# Design review of a minibinder against a Kroppenstedtia DivIVA domain-containing protein

The target, a DivIVA domain-containing protein from Kroppenstedtia: MLTLLDLHNQEFRRAFRGYDCEEVDTYMVQVIESYEIMTRRADWSLEQGVPVTAEGKRLLSPLEIHNQEFKRKFRGYDMDHVNDFLDRVIQSMEQLIQEKDNS

The starting minibinder, 77 residues long: NEYIEKFLAYARDYRAALREMRAGLRAGGITQEEQEALFAKVVAAFDLLKKYMSLVMERLGFSQGDDAELIREDKAQ

Modelled complex:
Amino acid sequence: MLTLLDLHNQEFRRAFRGYDCEEVDTYMVQVIESYEIMTRRADWSLEQGVPVTAEGKRLLSPLEIHNQEFKRKFRGYDMDHVNDFLDRVIQSMEQLIQEKDNS
Amino acid sequence: NEYIEKFLAYARDYRAALREMRAGLRAGGITQEEQEALFAKVVAAFDLLKKYMSLVMERLGFSQGDDAELIREDKAQ
Repeated sequence: MLTLLDLHNQEFRRAFRGYDCEEVDTYMVQVIESYEIMTRRADWSLEQGVPVTAEGKRLLSPLEIHNQEFKRKFRGYDMDHVNDFLDRVIQSMEQLIQEKDNS
Repeated sequence: NEYIEKFLAYARDYRAALREMRAGLRAGGITQEEQEALFAKVVAAFDLLKKYMSLVMERLGFSQGDDAELIREDKAQ
């Protein structure tokens, strides 16, 4: 399972054709925020498959991350590299969700 | 606008904290306590960044230019 350090420390290599770096960087902020809450707080729950905090803030779900699309740009982040990392985030989030349900 | 400039400033601060942490880890010879202190700086900078990220999304999510249709279609997929 990925740690918060793993998410913060992740760097993506550049490719001739890649994802828009600004979109990926902005999206990663939202991913890290959701992951931090899911790993460090106990007061979130699932509402229709989506993690939600007690105050009603919707977090990113594995499905939303899987379906996220980015604009393509020359010299952007390597698409396979980004996709592979987001897949690992999804797997870690699915584990957190399963652990939450079993508690 | 002012919210975007603050977001970008905090993004720079966050990236600077990451560079400092990575440099420390790469150089080696740092203690567990030093590593934790460097990461705490990263988390503190990130807390500010995510706060202004929410403000930017709220403020500028409604001020969409020629790309609004494209962004909306990408989300629908």

The site was largely helical. Binder Tyr14 and Leu18 on helix 1, with Phe39, Val42 and Phe46 on helix 2, surrounded target His8. Binder Arg22 reached target Asn9 and Glu11, while helix 2 continued across target Val29, Ile32, Glu33 and Glu36.

Binding was never measured; all structures and outcomes here came from computational prediction. Each step applied changes to the best design so far, called the template, and was compared with it.

## Step 1: tyrosine 3 to leucine, tyrosine 10 to phenylalanine, lysine 50 to histidine

This variant was superior by the score and became the template. Binder Lys50 had touched target Glu33 and formed a salt bridge with Glu36; in a shifted pose, His50 lay against target Val29 and Glu33. Binder positions 3 and 10 had no consistent contact before or after. Added packing may have outweighed the lost bridge, but no change was tested alone.

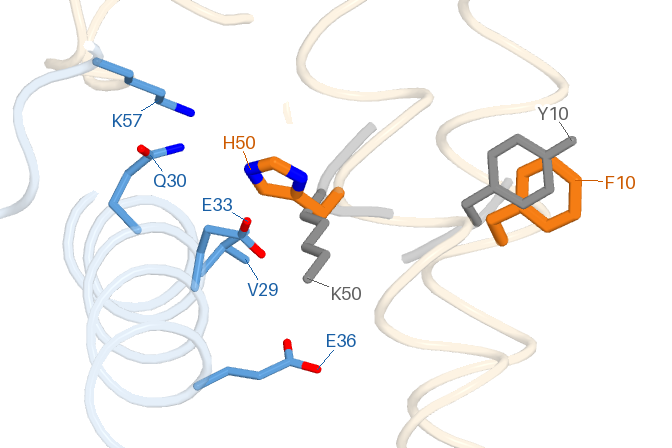
Lysine 50 to histidine and tyrosine 10 to phenylalanine, with old side chains gray, new ones orange, and target Val29, Glu33 and Glu36 blue. These views use one predicted model apiece and draw its polar contacts as dashes; the text counts only contacts that most of the models share.

## Step 2: leucine 18 to histidine, valine 43 to threonine, aspartate 47 to serine

Predicted binding was much weaker, and the template stayed. Binder Leu18 had rested on target His8, Val43 had only grazed the target, and Asp47 had sat near the like-charged target Glu36. The variant could not be placed reliably, possibly because a polar replacement for Leu18 disturbed the enclosure of that histidine.

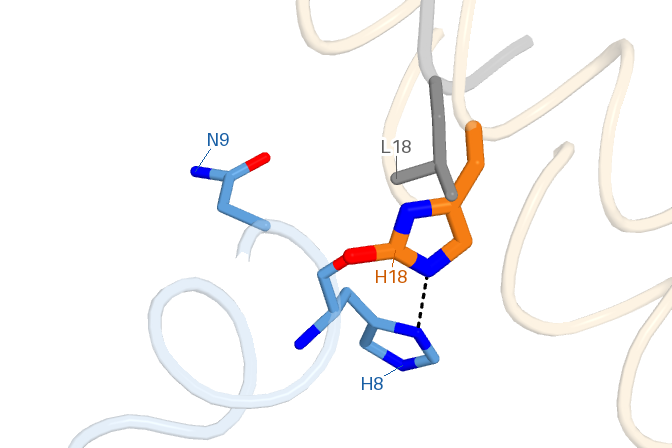
Leucine 18 to histidine, beside target His8 and Asn9.

## Step 3: tyrosine 14 to serine, leucine 18 to threonine, aspartate 74 to serine

The modelled interface deteriorated sharply, and the changes were dropped. Binder Tyr14 and Leu18 had both covered target His8, the tyrosine adding a hydrogen bond, while Asp74 on helix 3 had no regular partner. No dependable pose emerged; the shorter side chains probably left the histidine exposed.

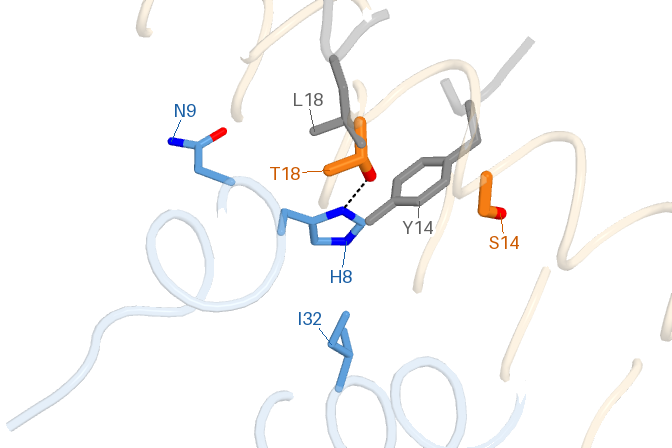
Leucine 18 to threonine and tyrosine 14 to serine, near target His8, Asn9 and Ile32.

## Step 4: arginine 22 to histidine, arginine 72 to leucine, glutamine 77 to tyrosine

The result was far inferior by the score and was discarded. Binder Arg22 had hydrogen-bonded to the side chain and backbone of target Asn9 and paired with Glu11. Histidine is shorter and mostly neutral, which may explain why the pose became uncertain. Binder Arg72 and Gln77 had made no lasting contact.

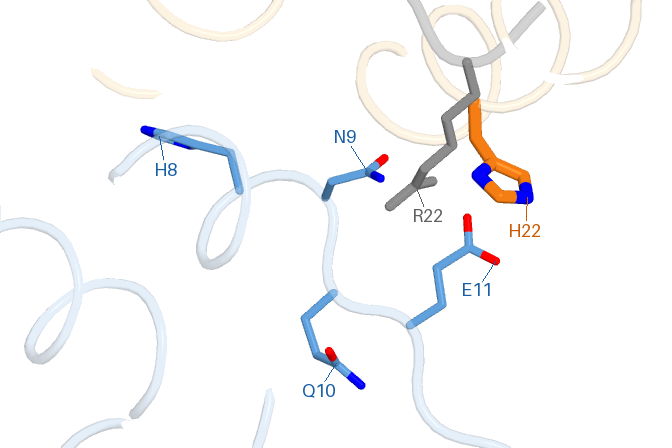
Arginine 22 to histidine, with target His8 through Glu11.

## Step 5: leucine 18 to methionine, phenylalanine 39 to methionine, glutamine 77 to glutamate

These changes greatly weakened predicted binding and were not kept. Binder Leu18 and Phe39 had flanked target His8, with Phe39 also meeting target Leu4 and Leu5; the binder's terminal Gln77 had no fixed partner. Methionine is hydrophobic but flexible, so the lack of a reliable pose suggested that shape mattered too.

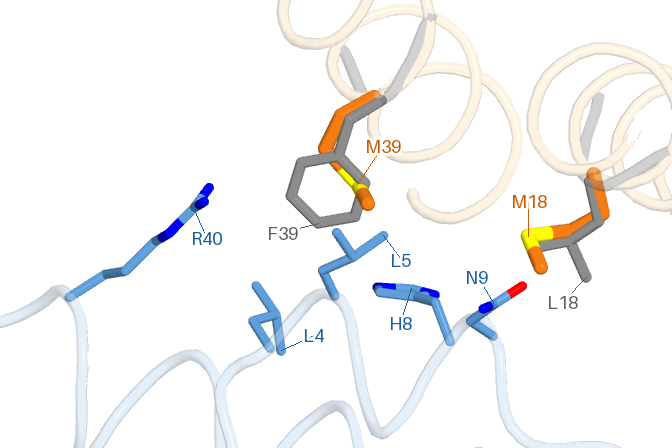
Phenylalanine 39 and leucine 18 to methionine, overlaid on the earlier pose near target Leu4, Leu5 and His8.

## Step 6: phenylalanine 7 to methionine, arginine 72 to methionine

The modelled interface improved, and both changes entered the template. Binder Met72 settled against target Thr26, whereas Arg72 had held no contact; position 7 still held none. The pose shifted, giving binder Glu69 a salt bridge with target Lys71 but also bringing it near the like-charged target Glu23. Closer engagement of helix 3 plausibly accounted for the gain.

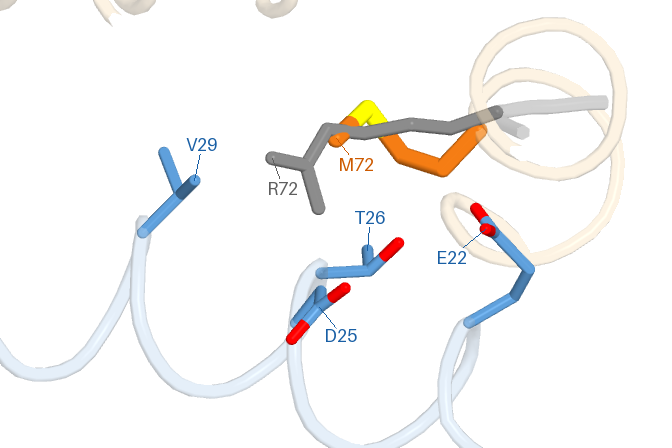
Arginine 72 to methionine, facing target Glu22, Asp25, Thr26 and Val29.

## Step 7: tyrosine 14 to glutamate, valine 42 to histidine, aspartate 47 to asparagine

By the score this set was far inferior, so the template stood. Binder Tyr14 and Val42 had enclosed target His8, and charged or polar replacements likely spoiled that packing. With no trustworthy pose, any benefit from removing binder Asp47's charge near target Glu36 remained unknown.

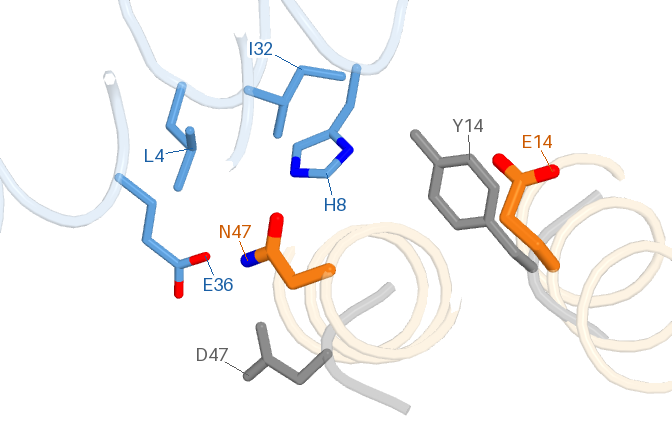
Tyrosine 14 to glutamate and aspartate 47 to asparagine, overlaid on the earlier pose near target His8 and Glu36.

## Step 8: arginine 22 to tyrosine, phenylalanine 39 to arginine, phenylalanine 46 to proline

Predicted binding became far weaker, and the variant was set aside. Binder Arg22 had bonded to target Asn9 and Glu11, Phe39 had covered target Leu4, Leu5 and His8, and Phe46 had spanned target His8, Val29, Ile32 and Glu33. A lost salt bridge, a charge beside leucines or a proline within helix 2 could each explain the unresolved pose.

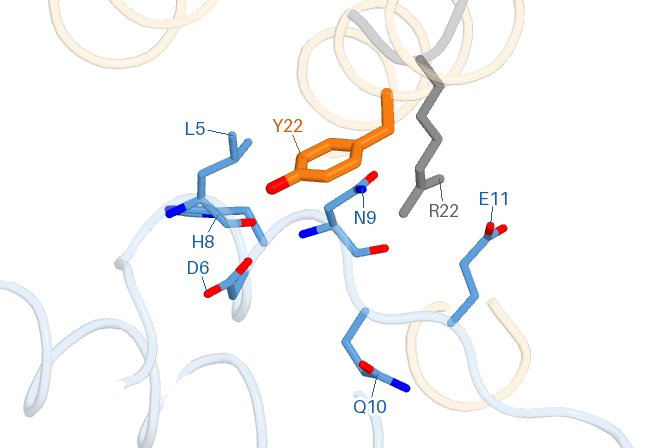
Arginine 22 to tyrosine, overlaid on the earlier pose beside target Asn9 and Glu11.

## Step 9: leucine 49 to phenylalanine, glutamate 69 to aspartate

The modelled interface deteriorated greatly, and neither change was retained. Binder position 49 only brushed target Val29 with either side chain. Binder Glu69 had lain against target Glu23 and bridged to target Lys71, whereas Asp69 merely skimmed target Glu22 and Thr26. The shorter acid may have been unable to reach the lysine, though its effect was not isolated.

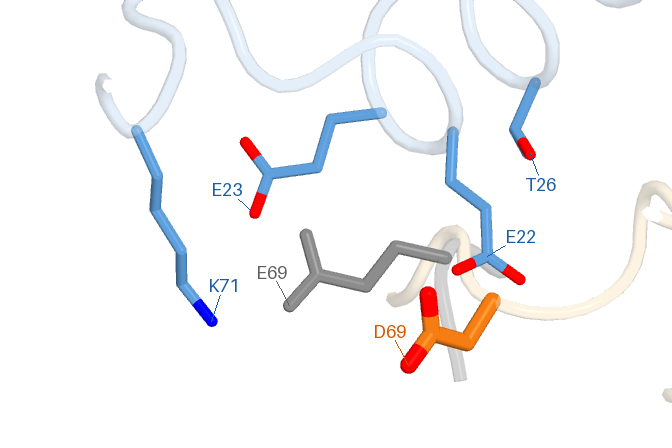
Glutamate 69 to aspartate, among target Glu22, Glu23, Thr26 and Lys71.

## Step 10: leucine 49 to tyrosine, aspartate 67 to valine, methionine 72 to arginine

Predicted binding was much stronger, making this the new template. Binder Tyr49 packed against target Val29, which leucine had scarcely reached, and Val67 met target Thr26, where aspartate had made no stable contact. Binder Arg72 traded methionine's contact with Thr26 for salt bridges to target Asp20 and Glu22, despite the nearby target Lys73.

Elsewhere, binder Arg22 gained hydrogen bonds to the backbone of target His8 and Gln10, and binder Gln64 reached Thr26. Binder Glu69 lost both its salt bridge and its like-charge neighbour. Arginine at 72 had lacked a partner earlier, so its value apparently depended on the surrounding changes.

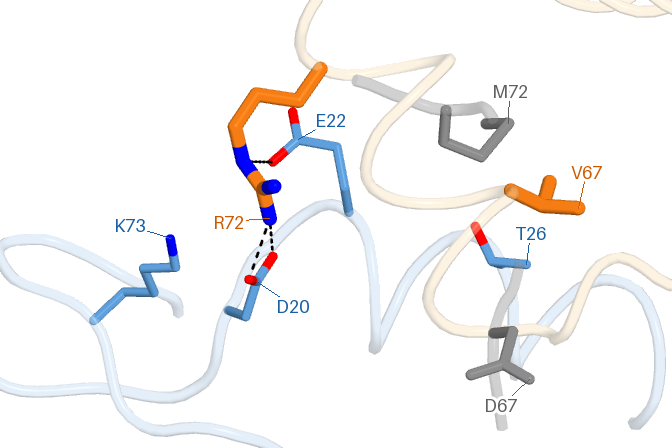
Methionine 72 to arginine and aspartate 67 to valine, with the old binder overlaid on the new pose near target Asp20, Glu22, Thr26 and Lys73.

## Step 11: tyrosine 14 to alanine, arginine 26 to lysine, histidine 50 to isoleucine

This combination proved far inferior by the score and was dropped. Binder Tyr14 had hydrogen-bonded to target His8, Arg26 had paired with target Glu11, and His50 had covered target Val29 and Glu33. Losing the tyrosine ring was a plausible cause, consistent with steps 3 and 7, but the pose was too uncertain to interpret.

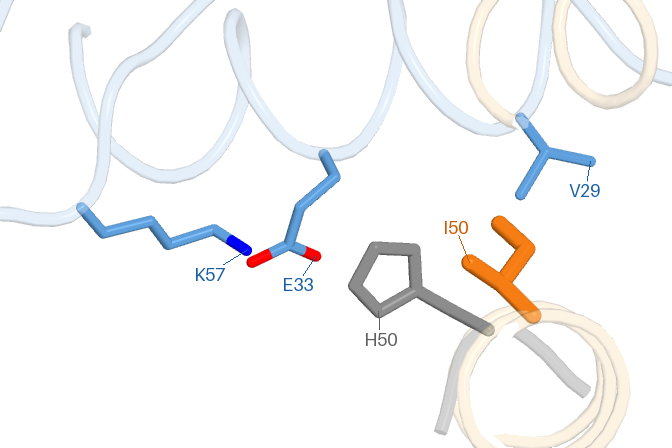
Histidine 50 to isoleucine, overlaid on the earlier pose near target Val29, Glu33 and Lys57.

## Step 12: tyrosine 49 to threonine, alanine 68 to isoleucine, arginine 72 to methionine

The modelled interface deteriorated severely, leaving the template in place. Binder Tyr49 had contacted target Val29, Ala68 had fitted against target Glu22 and Glu23, and Arg72 had bridged to target Asp20 and Glu22. No convincing pose remained. Methionine removed the charge, threonine probably lacked reach, and isoleucine may have crowded a close fit.

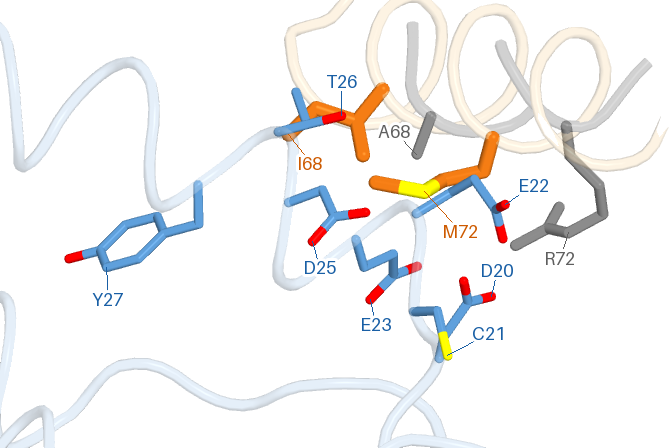
Arginine 72 to methionine and alanine 68 to isoleucine, overlaid on the earlier pose near target Asp20, Glu22 and Glu23.

## Step 13: arginine 22 to phenylalanine, lysine 75 to methionine

Much weaker predicted binding ruled out this pair. Binder Arg22 had bonded to the target backbone from His8 to Gln10 and paired with Glu11, while binder Lys75 had bridged to target Glu22 and Asp25. Neither nonpolar replacement could supply those interactions, which likely explained the loss of a well-defined pose.

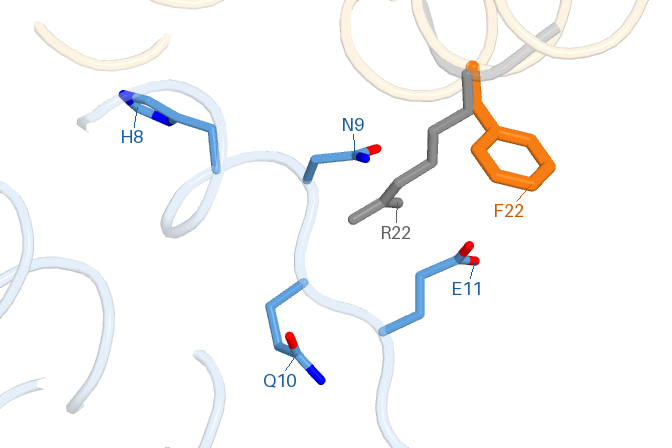
Arginine 22 to phenylalanine, overlaid on the earlier pose beside target His8 through Glu11.

## Step 14: leucine 3 to aspartate, phenylalanine 39 to leucine, tyrosine 49 to phenylalanine

The variant was about level by the score, and the template was kept. Binder Leu39 retained target Leu5 but gave up Leu4 and His8, while binder Met21 gained His8, perhaps compensating. Binder Phe49 still covered target Val29, suggesting that the hydroxyl was dispensable. Binder position 3 remained without a partner, and Ile71 lost contact with target Glu22.

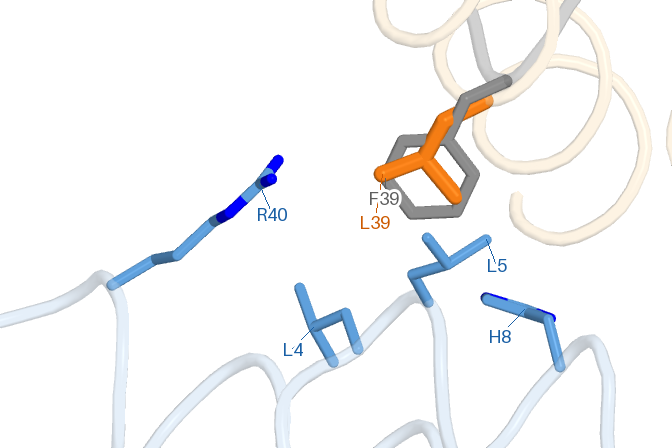
Phenylalanine 39 to leucine, with target Leu4, Leu5, His8 and Arg40.

## Step 15: leucine 18 to alanine, phenylalanine 39 to methionine, alanine 68 to glutamine

Predicted binding weakened steeply, and nothing was carried forward. Binder Leu18 and Phe39 had both bordered target His8, and Ala68 had sat against target Glu22 and Glu23. The binder's placement became doubtful, perhaps through thinner packing at one patch and excess bulk at the other.

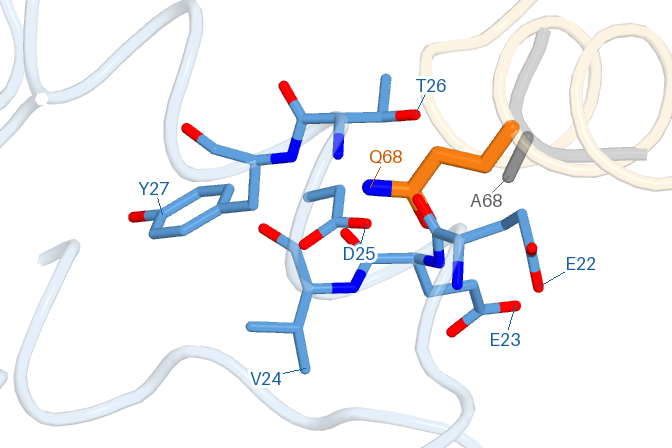
Alanine 68 to glutamine, overlaid on the earlier pose along target Glu22 through Tyr27.

## Step 16: phenylalanine 39, phenylalanine 62 and glutamine 64 to leucine

The modelled interface improved, and all three changes were adopted. Binder Gln64 had touched target Thr26 and Tyr27 and hydrogen-bonded to the Thr26 backbone; Leu64 lost that bond but extended the packing to target Gln30. Binder Leu39 again kept only target Leu5 as Met21 reached target His8, and the binder's loop position 62 had no persistent contact either way. Since Leu39 had belonged to a neutral set in step 14, Leu64 seemed the likeliest contributor, although it was never tested alone.

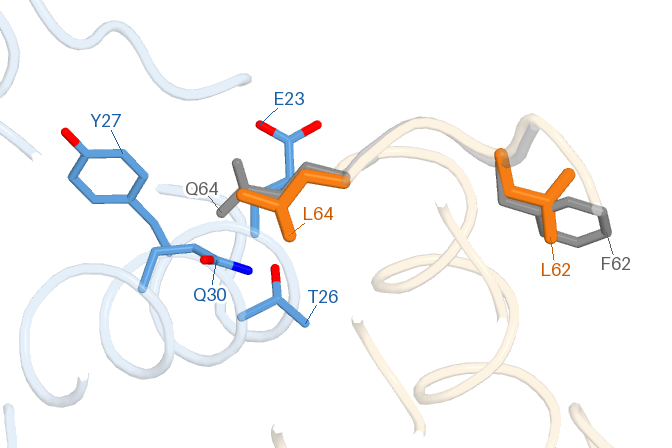
Glutamine 64 and phenylalanine 62 to leucine, near target Glu23, Thr26, Tyr27 and Gln30.

## The final design

The best design came from step 16: NELIEKMLAFARDYRAALREMRAGLRAGGITQEEQEALLAKVVAAFDLYHKYMSLVMERLGLSLGDVAELIREDKAQ

It was far superior to the start by the score, and its interface was predicted with confidence. It carried Leu3, Met7, Phe10, Leu39, Tyr49, His50, Leu62, Leu64 and Val67, with position 72 restored to arginine.

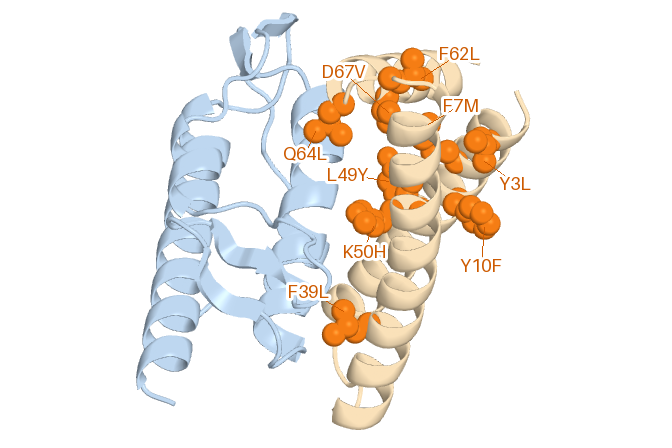
The final complex, with the target pale blue, the binder pale orange and side chains that differ from the start as orange spheres.

## What the predictions favored

Every step combined changes, so preferences at single positions remained inferences. Around target His8, the predictions favored a fitted, largely hydrophobic enclosure of binder Tyr14, Leu18, Met21, Val42 and Phe46, with phenylalanine or leucine at 39 against target Leu5. Beside it, they favored binder Arg22, long and charged enough to engage both the target backbone and Glu11, supported by binder Arg26.

Target Val29 suited an aromatic ring at binder position 49, alongside His50 and Met53, and target Thr26 suited the nonpolar binder residues Leu64 and Val67. The acidic patch around target Asp20 and Glu22 suited positive charges at binder positions 72 and 75 and a small residue at 68.

The predictions disfavored combinations that replaced binder Tyr14, Leu18 or Arg22, enlarged Ala68, put arginine at 39 and proline at 46, or removed the positive charges of helix 3 once they had formed salt bridges.